An arginine on one helix of the target, a DUF3969 family protein from Haemophilus, lay within reach of both helices of a 94-residue minibinder. Every structure and effect on binding described here came from computation rather than experiment.

Target sequence: MKYMDPKYCSFTLDTVENCCNLILNIVLYSVDRDIAEKIVLDNLDSSVDELKYTSIISVGHIVRIDKRISFDIINKLELLKNSGQFLGAISDVFDDINLFCDK

Starting binder sequence: SAAEIAELERELAEAREDLELNKEYAPRSKKRQLGELNEFLAKEGGSASPAEIQRRVNRAKMIIESNQVIIDALIVDIADLREELAEERARLAA

Computed backbone of the complex, before any changes:
Amino acid sequence: MKYMDPKYCSFTLDTVENCCNLILNIVLYSVDRDIAEKIVLDNLDSSVDELKYTSIISVGHIVRIDKRISFDIINKLELLKNSGQFLGAISDVFDDINLFCDK
Amino acid sequence: SAAEIAELERELAEAREDLELNKEYAPRSKKRQLGELNEFLAKEGGSASPAEIQRRVNRAKMIIESNQVIIDALIVDIADLREELAEERARLAA
């Protein structure tokens, strides 16, 4: 599957699904892991719940692939947890962090 | 060299452990995705549009499939490490 740059992914072409797929593909396939972390970090603040949720799931993928995750992403997950959204998914991601990043 | 063989052996052991952990993870992730979809349908299914329901189904499918992508990548990595290890062992034996 070909990557789409998020800046070209508008919501006018039923692109929410395409943007979610783009986030997942960048996280799974990008050689540049800073780009993978950046697209997730940016979309954890998304006003579109589907992009936010996919970004939470993608943190788990990054942790399982890279064995590390930036503190900025952890901080945003904590803020989301405090807001009451997606608590089950966030809990699963912290379990992944503990299981895969524990060194 | 013997040092290179030892490093490849460590990498192979780690990749095998990761594969097993991800194989254990994938069914739990699937169970979560289906549970969250069922919860959405119970709370919102009467008011959500067919398009909204389809997007939620597609998202669940993509997440479930992405776990297999990670597993498949580890399988490839293990095969590559085994080939590299065999080559280094052959060099040392010569």

That arginine, Arg64, formed hydrogen bonds with Asn22 on the binder's first helix and Asn67 on its second. The first helix also met target Lys67, Phe100 and an acidic patch at Asp92 and Asp96, while the second ran from target Glu17 and Glu50, past Tyr53 and His61, to Leu28 and Tyr29. Each mutant was made from the best design so far, the incumbent, and compared with it. A substitution was carried forward only when its mutant became the incumbent.

The Ile70→Tyr mutant altered a residue on the binder's second helix that rested against target Leu28, His61 and Ile65. Under this substitution, the predicted affinity stayed about level. The tyrosine kept only the contact with Ile65, and the binder shifted: its Arg32 gained a salt bridge to target Asp96 and its Tyr25 reached target Phe100, while its Gln33 and Asn58 lost hydrogen bonds. The gains and losses may have roughly cancelled.

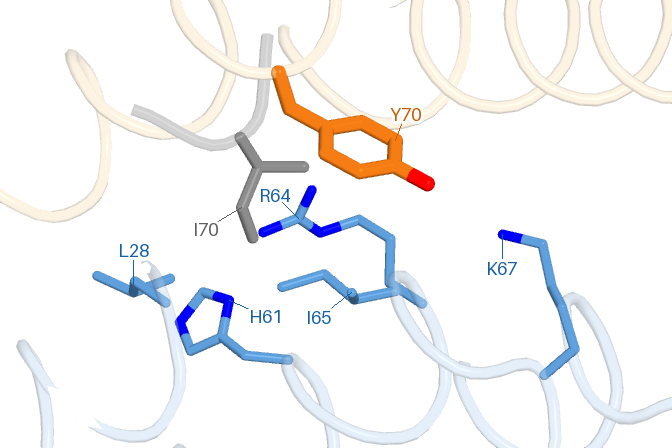
Ile70→Tyr, with the old side chain in gray, the new one in orange, and target Leu28, His61, Arg64, Ile65 and Lys67 in blue. Throughout, dashed lines are the polar contacts of just the one model drawn; the text goes by what most predictions agree on, which may be fewer bonds.

Lys43→Ser shortened a first-helix side chain that had no persistent contact with the target. Bearing this substitution, the binder was predicted to bind with essentially unchanged strength. The serine made no lasting contact either, which suggested that the position mattered little, although binder Arg55 now touched target Glu17.

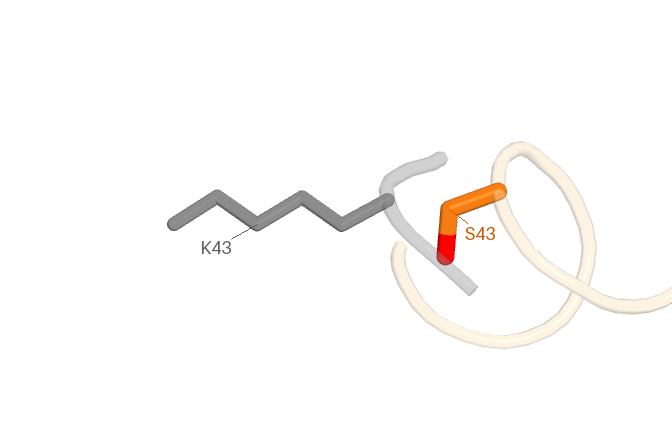
Lys43→Ser, with no target residue near enough to be drawn.

Ile63→Val removed one carbon from a second-helix residue that lay against target Tyr53 and Ile57. As a result, computed affinity was neither appreciably gained nor lost. Valine held on to Ile57 but no longer reached Tyr53, and binder Arg55 settled against target Glu50. A smaller branched, nonpolar side chain seemed sufficient here.

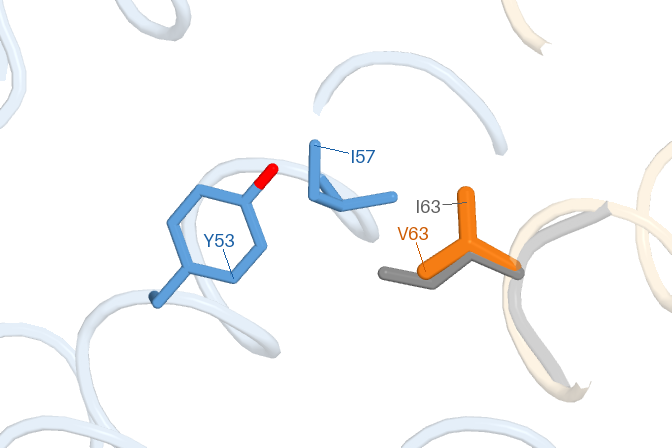
Ile63→Val beside target Tyr53 and Ile57.

Asp18→Glu lengthened a first-helix residue that formed a salt bridge with target Lys67. Per the model, binding moved downward relative to the incumbent. The mutant could not be placed reliably on the target, so its contacts were unknown. Because the charge was conserved, the likely cause was geometric, with the extra methylene putting the carboxylate in a less suitable place.

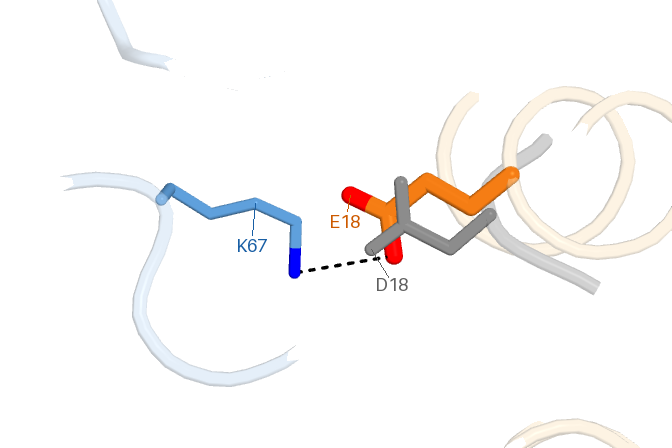
Asp18→Glu beside target Lys67.

Val76→Glu put a charge at a second-helix position that did not steadily touch the target. The computed expectation was that this left binding much as it was. The glutamate also found no partner, consistent with a position outside the interface.

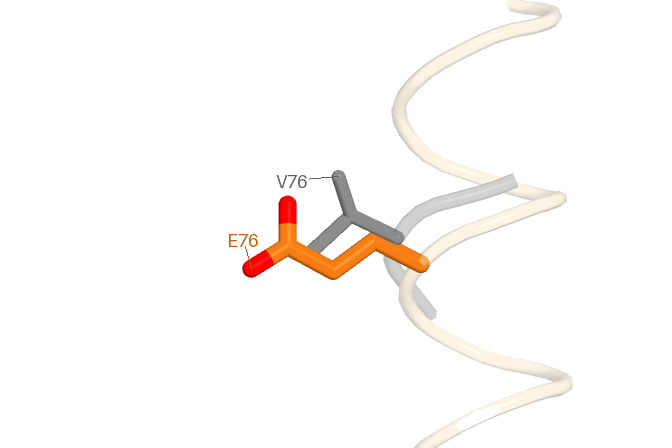
Val76→Glu, with no target residue within drawing range.

Glu4→Arg reversed a charge near the start of the first helix, where the glutamate had no regular target partner. With this substitution, the binder was expected to bind about as before. The arginine likewise stayed clear of the target, and a new contact between binder Asn22 and target Phe100 brought no evident benefit.

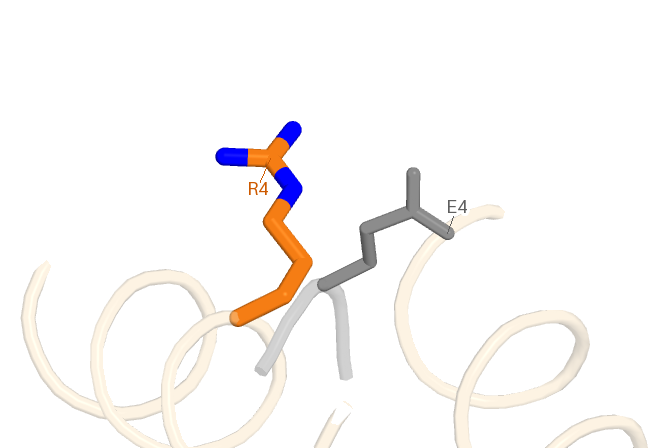
Glu4→Arg, with the target too distant to appear.

Ser66→Trp replaced a small second-helix residue that sat against target His61 and formed a hydrogen bond with it. Under this substitution, the predicted affinity fell steeply. No dependable bound arrangement emerged. The binder helix probably passed too close to the target here to accommodate an indole ring, and the serine hydroxyl was lost as well; this mutant did not separate the two effects.

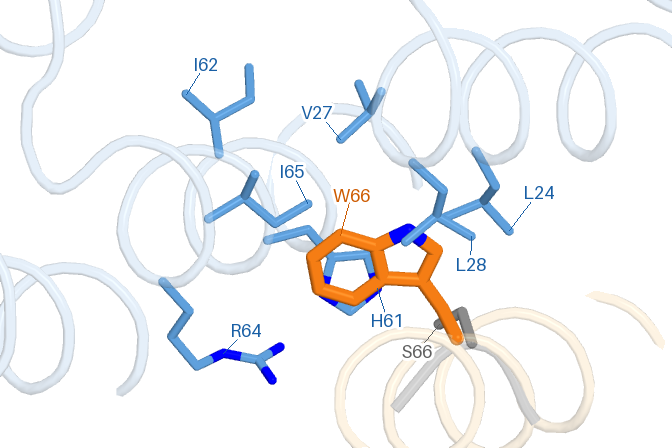
Ser66→Trp laid onto the earlier design's pose, among target residues including Leu24, Leu28, His61 and Ile65.

Ile70→Glu introduced an acid where the binder's isoleucine met target Leu28, His61 and Ile65. Bearing this substitution, the binder was predicted to bind far less strongly, and its position on the target became uncertain. Since tyrosine had been tolerated, charge was a likelier cause than shape. A carboxylate is costly to strip of water, and this largely nonpolar patch offered little in return.

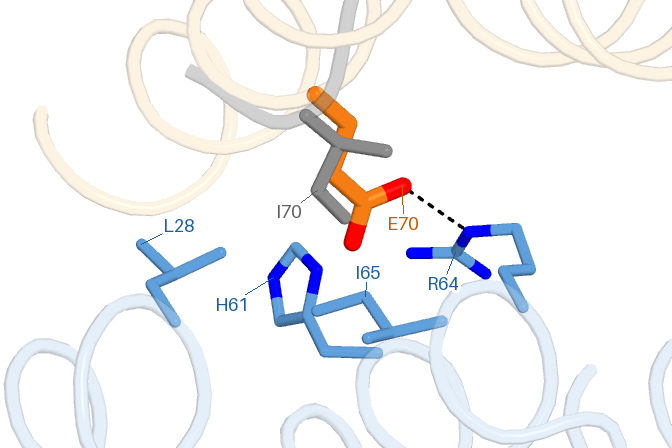
Ile70→Glu beside target Leu28, His61, Arg64 and Ile65.

Arg32→Ala truncated a first-helix arginine that lay along target Gly88 and Asp92, donating a hydrogen bond to the glycine backbone and forming a salt bridge with the aspartate. As a result, predicted affinity was lost. The complex could not be modelled with confidence, but a methyl group can supply neither polar interaction, which plausibly accounted for the decline.

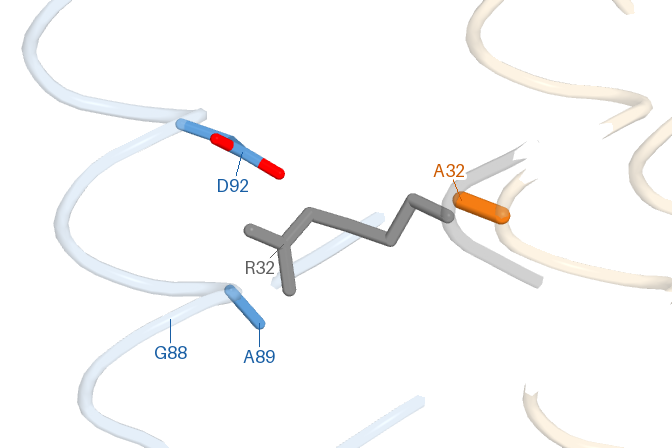
Arg32→Ala beside target Gly88, Ala89 and Asp92.

Val69→Ser changed a second-helix residue that nestled against target Leu28 and Tyr29. Modelled binding moved downward relative to the incumbent, and no trustworthy set of contacts was obtained. Serine, being smaller and polar, presumably covered the leucine and the aromatic ring less well than valine had.

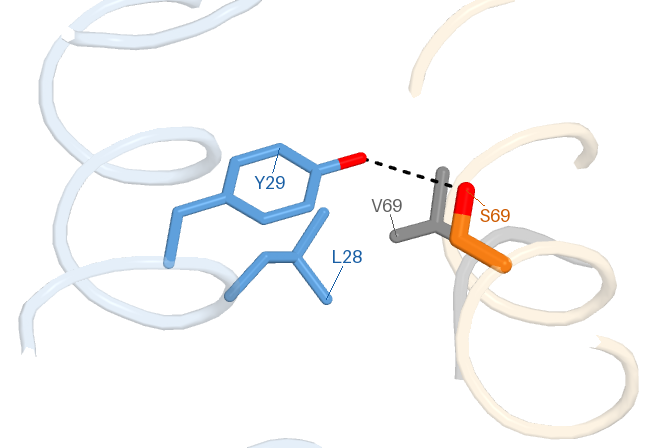
Val69→Ser beside target Leu28 and Tyr29.

Arg59→Met removed the charge from a second-helix residue that leaned on target Tyr53. The prediction was that this strengthened binding, and the mutant became the incumbent. Methionine lay against target Cys20 and Glu50 instead, and binder Arg55 gained a contact with target Glu17. The old arginine had formed no steady salt bridge, so a smaller, neutral side chain may have fitted this spot at lower cost.

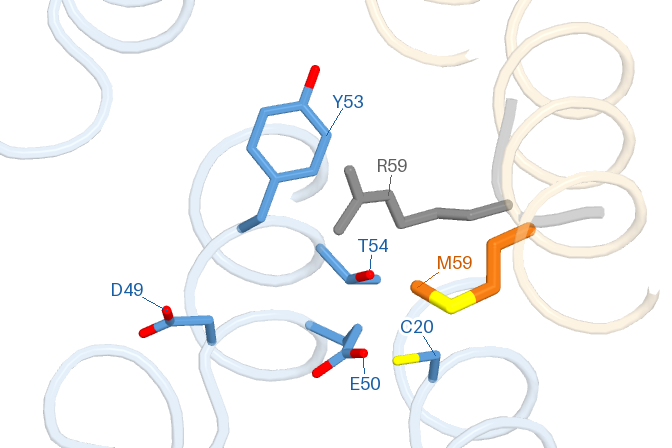
Arg59→Met among target Cys20, Asp49, Glu50, Tyr53 and Thr54.

Glu17→Arg reversed the charge of the binder's own Glu17, a first-helix residue with no sustained target contact. With this substitution, the binder was expected to bind more avidly, and Arg17 joined Met59 in the incumbent. The arginine made no sustained contact either, so the contacts did not explain the gain. A longer-range electrostatic effect was possible, as the target carried a net negative charge.

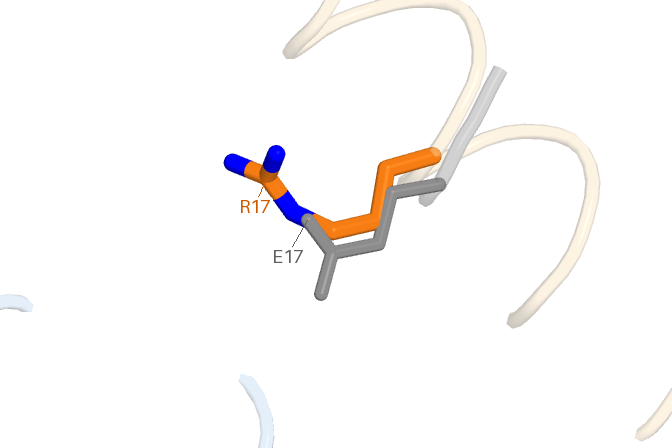
Binder Glu17→Arg, with no target residue close enough to be shown.

Leu21→Phe enlarged a first-helix residue that touched target Phe100. Under this substitution, the computed affinity moved downward. Yet the phenylalanine reached target Arg64 and Leu99 as well as Phe100, and binder Asn22 regained a hydrogen bond to Arg64 that the incumbent lacked. These contacts did not account for the loss, although the rigid ring may have fitted awkwardly despite touching more of the target.

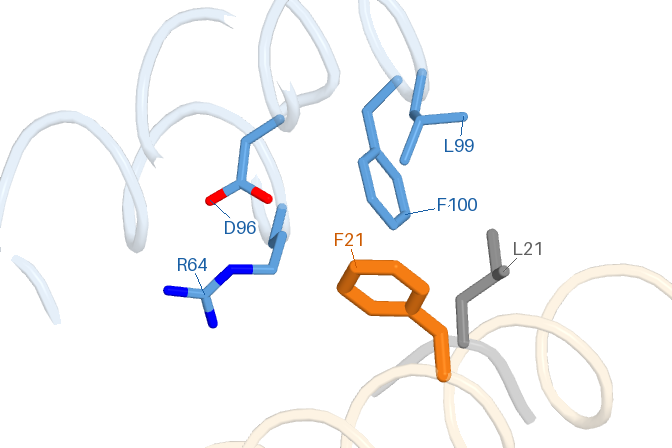
Leu21→Phe among target Arg64, Asp96, Leu99 and Phe100.

Tyr25→Ile changed the residue one turn further along the first helix, which in the incumbent lay against target Arg64 and formed a hydrogen bond with it. Bearing this substitution, the binder was predicted to bind far more strongly, and it became the incumbent, retaining Arg17 and Met59. Isoleucine gave up the hydrogen bond but touched both Arg64 and Phe100 of the target. Nearby, binder Arg17 formed a hydrogen bond to the backbone of target Leu99, binder Asp18 met Phe100, and binder Asn22 recovered its hydrogen bond to Arg64. The more compact side chain probably let this whole stretch of helix seat better.

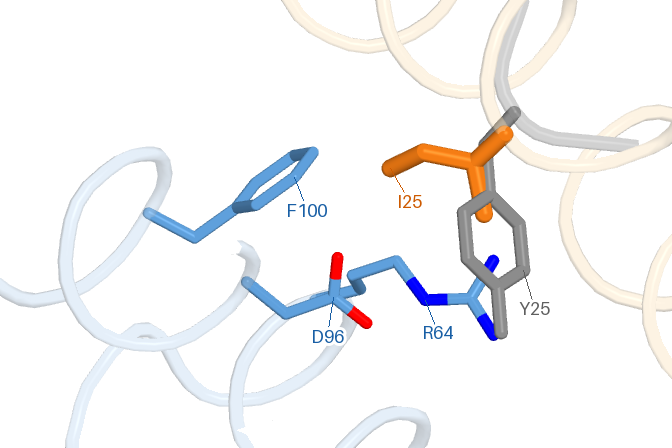
Tyr25→Ile beside target Arg64, Asp96 and Phe100.

Ile70→Lys placed a positive charge at the second-helix position facing target Leu28, His61 and Ile65. As a result, a great deal of predicted affinity was lost. The lysine only grazed target Arg64, binder Asp18 parted from target Phe100, and binder Asn22 lost its hydrogen bond to Arg64. Binder Arg28 also lost a hydrogen bond to the backbone of target Asp92 and came near the like charge of Arg64. Taken with the glutamate and tyrosine mutants, this suggested that the patch accepted some variation in size but no charge of either sign.

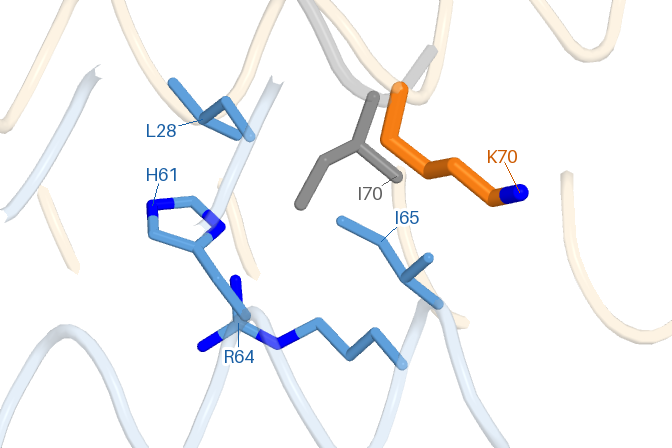
Ile70→Lys beside target Leu28, His61, Arg64 and Ile65.

Met62→Lys altered a second-helix residue that rested on target Glu17 and Asn21. Per the model, binding moved neither clearly up nor down. Lysine instead touched target Leu24 and formed a hydrogen bond with target Asn25, while binder Ile63 lost contact with target Tyr53. Unlike the lysine at position 70, this one found a polar partner, which may have made the exchange about even.

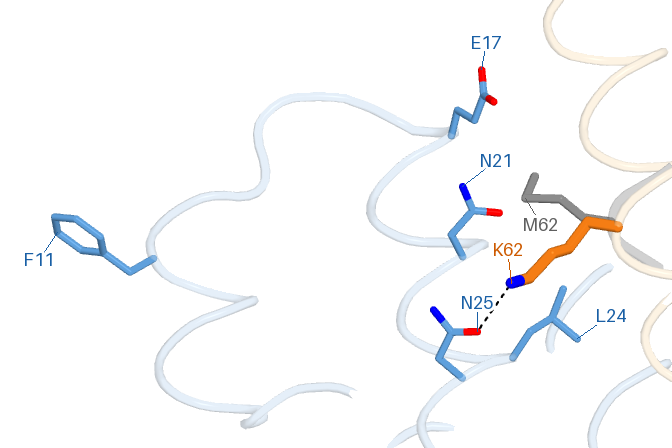
Met62→Lys among target Phe11, Glu17, Asn21, Leu24 and Asn25.

Met59→Asn put a shorter, polar side chain where the binder's methionine met target Cys20 and Glu50. The expectation from the model was that binding remained about the same, so methionine stayed. Asparagine kept only the contact with Cys20. The earlier gain at this position therefore seemed to reflect removal of the arginine, or contact with Cys20, more than the hydrophobicity of methionine.

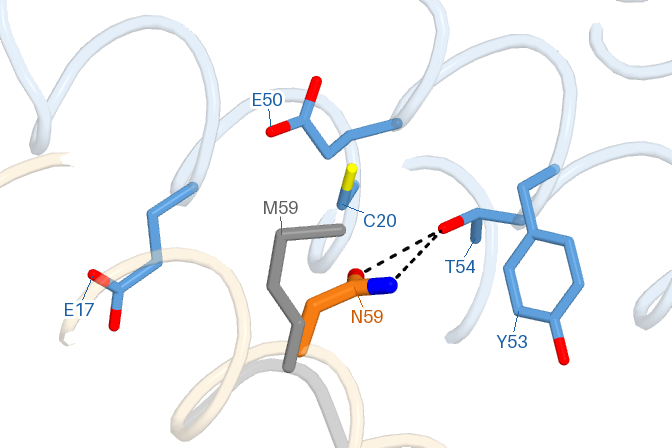
Met59→Asn among target Glu17, Cys20, Glu50, Tyr53 and Thr54.

Glu83→Arg reversed a charge late in the second helix, at a position with no stable target contact. With this substitution, the binder was predicted to bind much as before. The arginine did not engage the target either. Together with Glu4→Arg, this implied that added positive charge was not enough by itself, and that its location mattered.

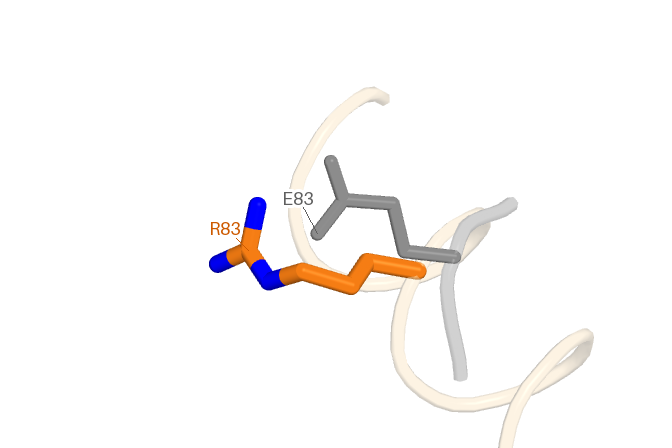
Glu83→Arg, with no target residue near enough for inclusion.

Arg32→Phe put an aromatic ring in place of the first-helix arginine that engaged the backbone of target Gly88 and the carboxylate of target Asp92. Under this substitution, the predicted affinity dropped sharply, and the model settled on no convincing complex. The loss was more pronounced than with alanine, though measured against a different incumbent. Both substitutions removed the charge and the hydrogen-bond donors, and phenylalanine may also have forced rigid, nonpolar bulk against a polar surface.

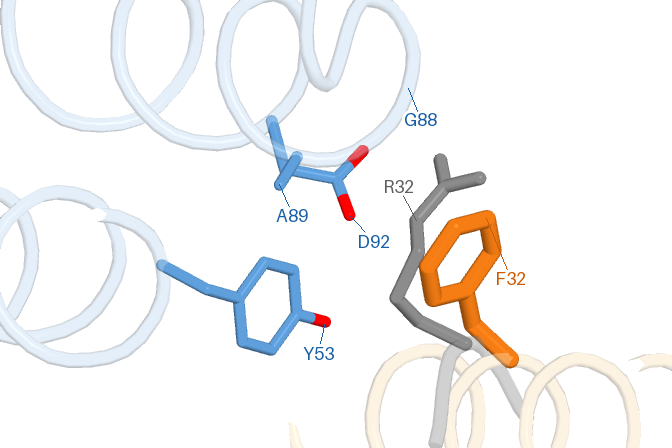
Arg32→Phe laid onto the earlier design's pose, beside target Tyr53, Gly88, Ala89 and Asp92.

The best design overall carried Glu17→Arg/Tyr25→Ile/Arg59→Met. It was predicted to bind far more strongly than the starting binder, and its interface was modelled with confidence.

Final binder sequence: SAAEIAELERELAEARRDLELNKEIAPRSKKRQLGELNEFLAKEGGSASPAEIQRRVNMAKMIIESNQVIIDALIVDIADLREELAEERARLAA

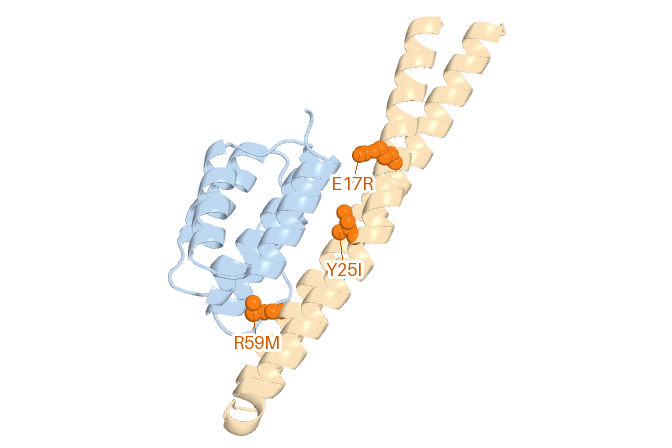
The whole final complex, with the target in pale blue, the binder in pale orange, and the side chains of Glu17→Arg/Tyr25→Ile/Arg59→Met as orange spheres.

On the binder's first helix, the predictions favored aliphatic side chains against the surface formed by target Arg64 and Phe100, with isoleucine at 25 and leucine at 21 each preferred to the aromatic alternative. On either side they favored well-matched charges: aspartate rather than glutamate at 18 for target Lys67, and arginine at 32 for target Gly88 and Asp92. Arginine was also preferred to glutamate at 17, where it ultimately reached the backbone of target Leu99. Binder Glu14, Asn22, Arg28, Gln33 and Glu36, like Arg55, Asn58 and Asn67 on the other helix, made polar contacts in the final model but were never varied.

On the second helix, the predictions favored a small residue, serine, at 66 against target His61, a nonpolar one at 69 against target Leu28 and Tyr29, and an uncharged, largely hydrophobic one at 70 beside target Ile65. Position 59 did better with a neutral side chain reaching target Cys20 than with arginine, while 62 tolerated lysine and 63 tolerated valine. The changes they most strongly disfavored were a charge of either sign at 70, a bulky ring at 66, and an aromatic replacement for the arginine at 32.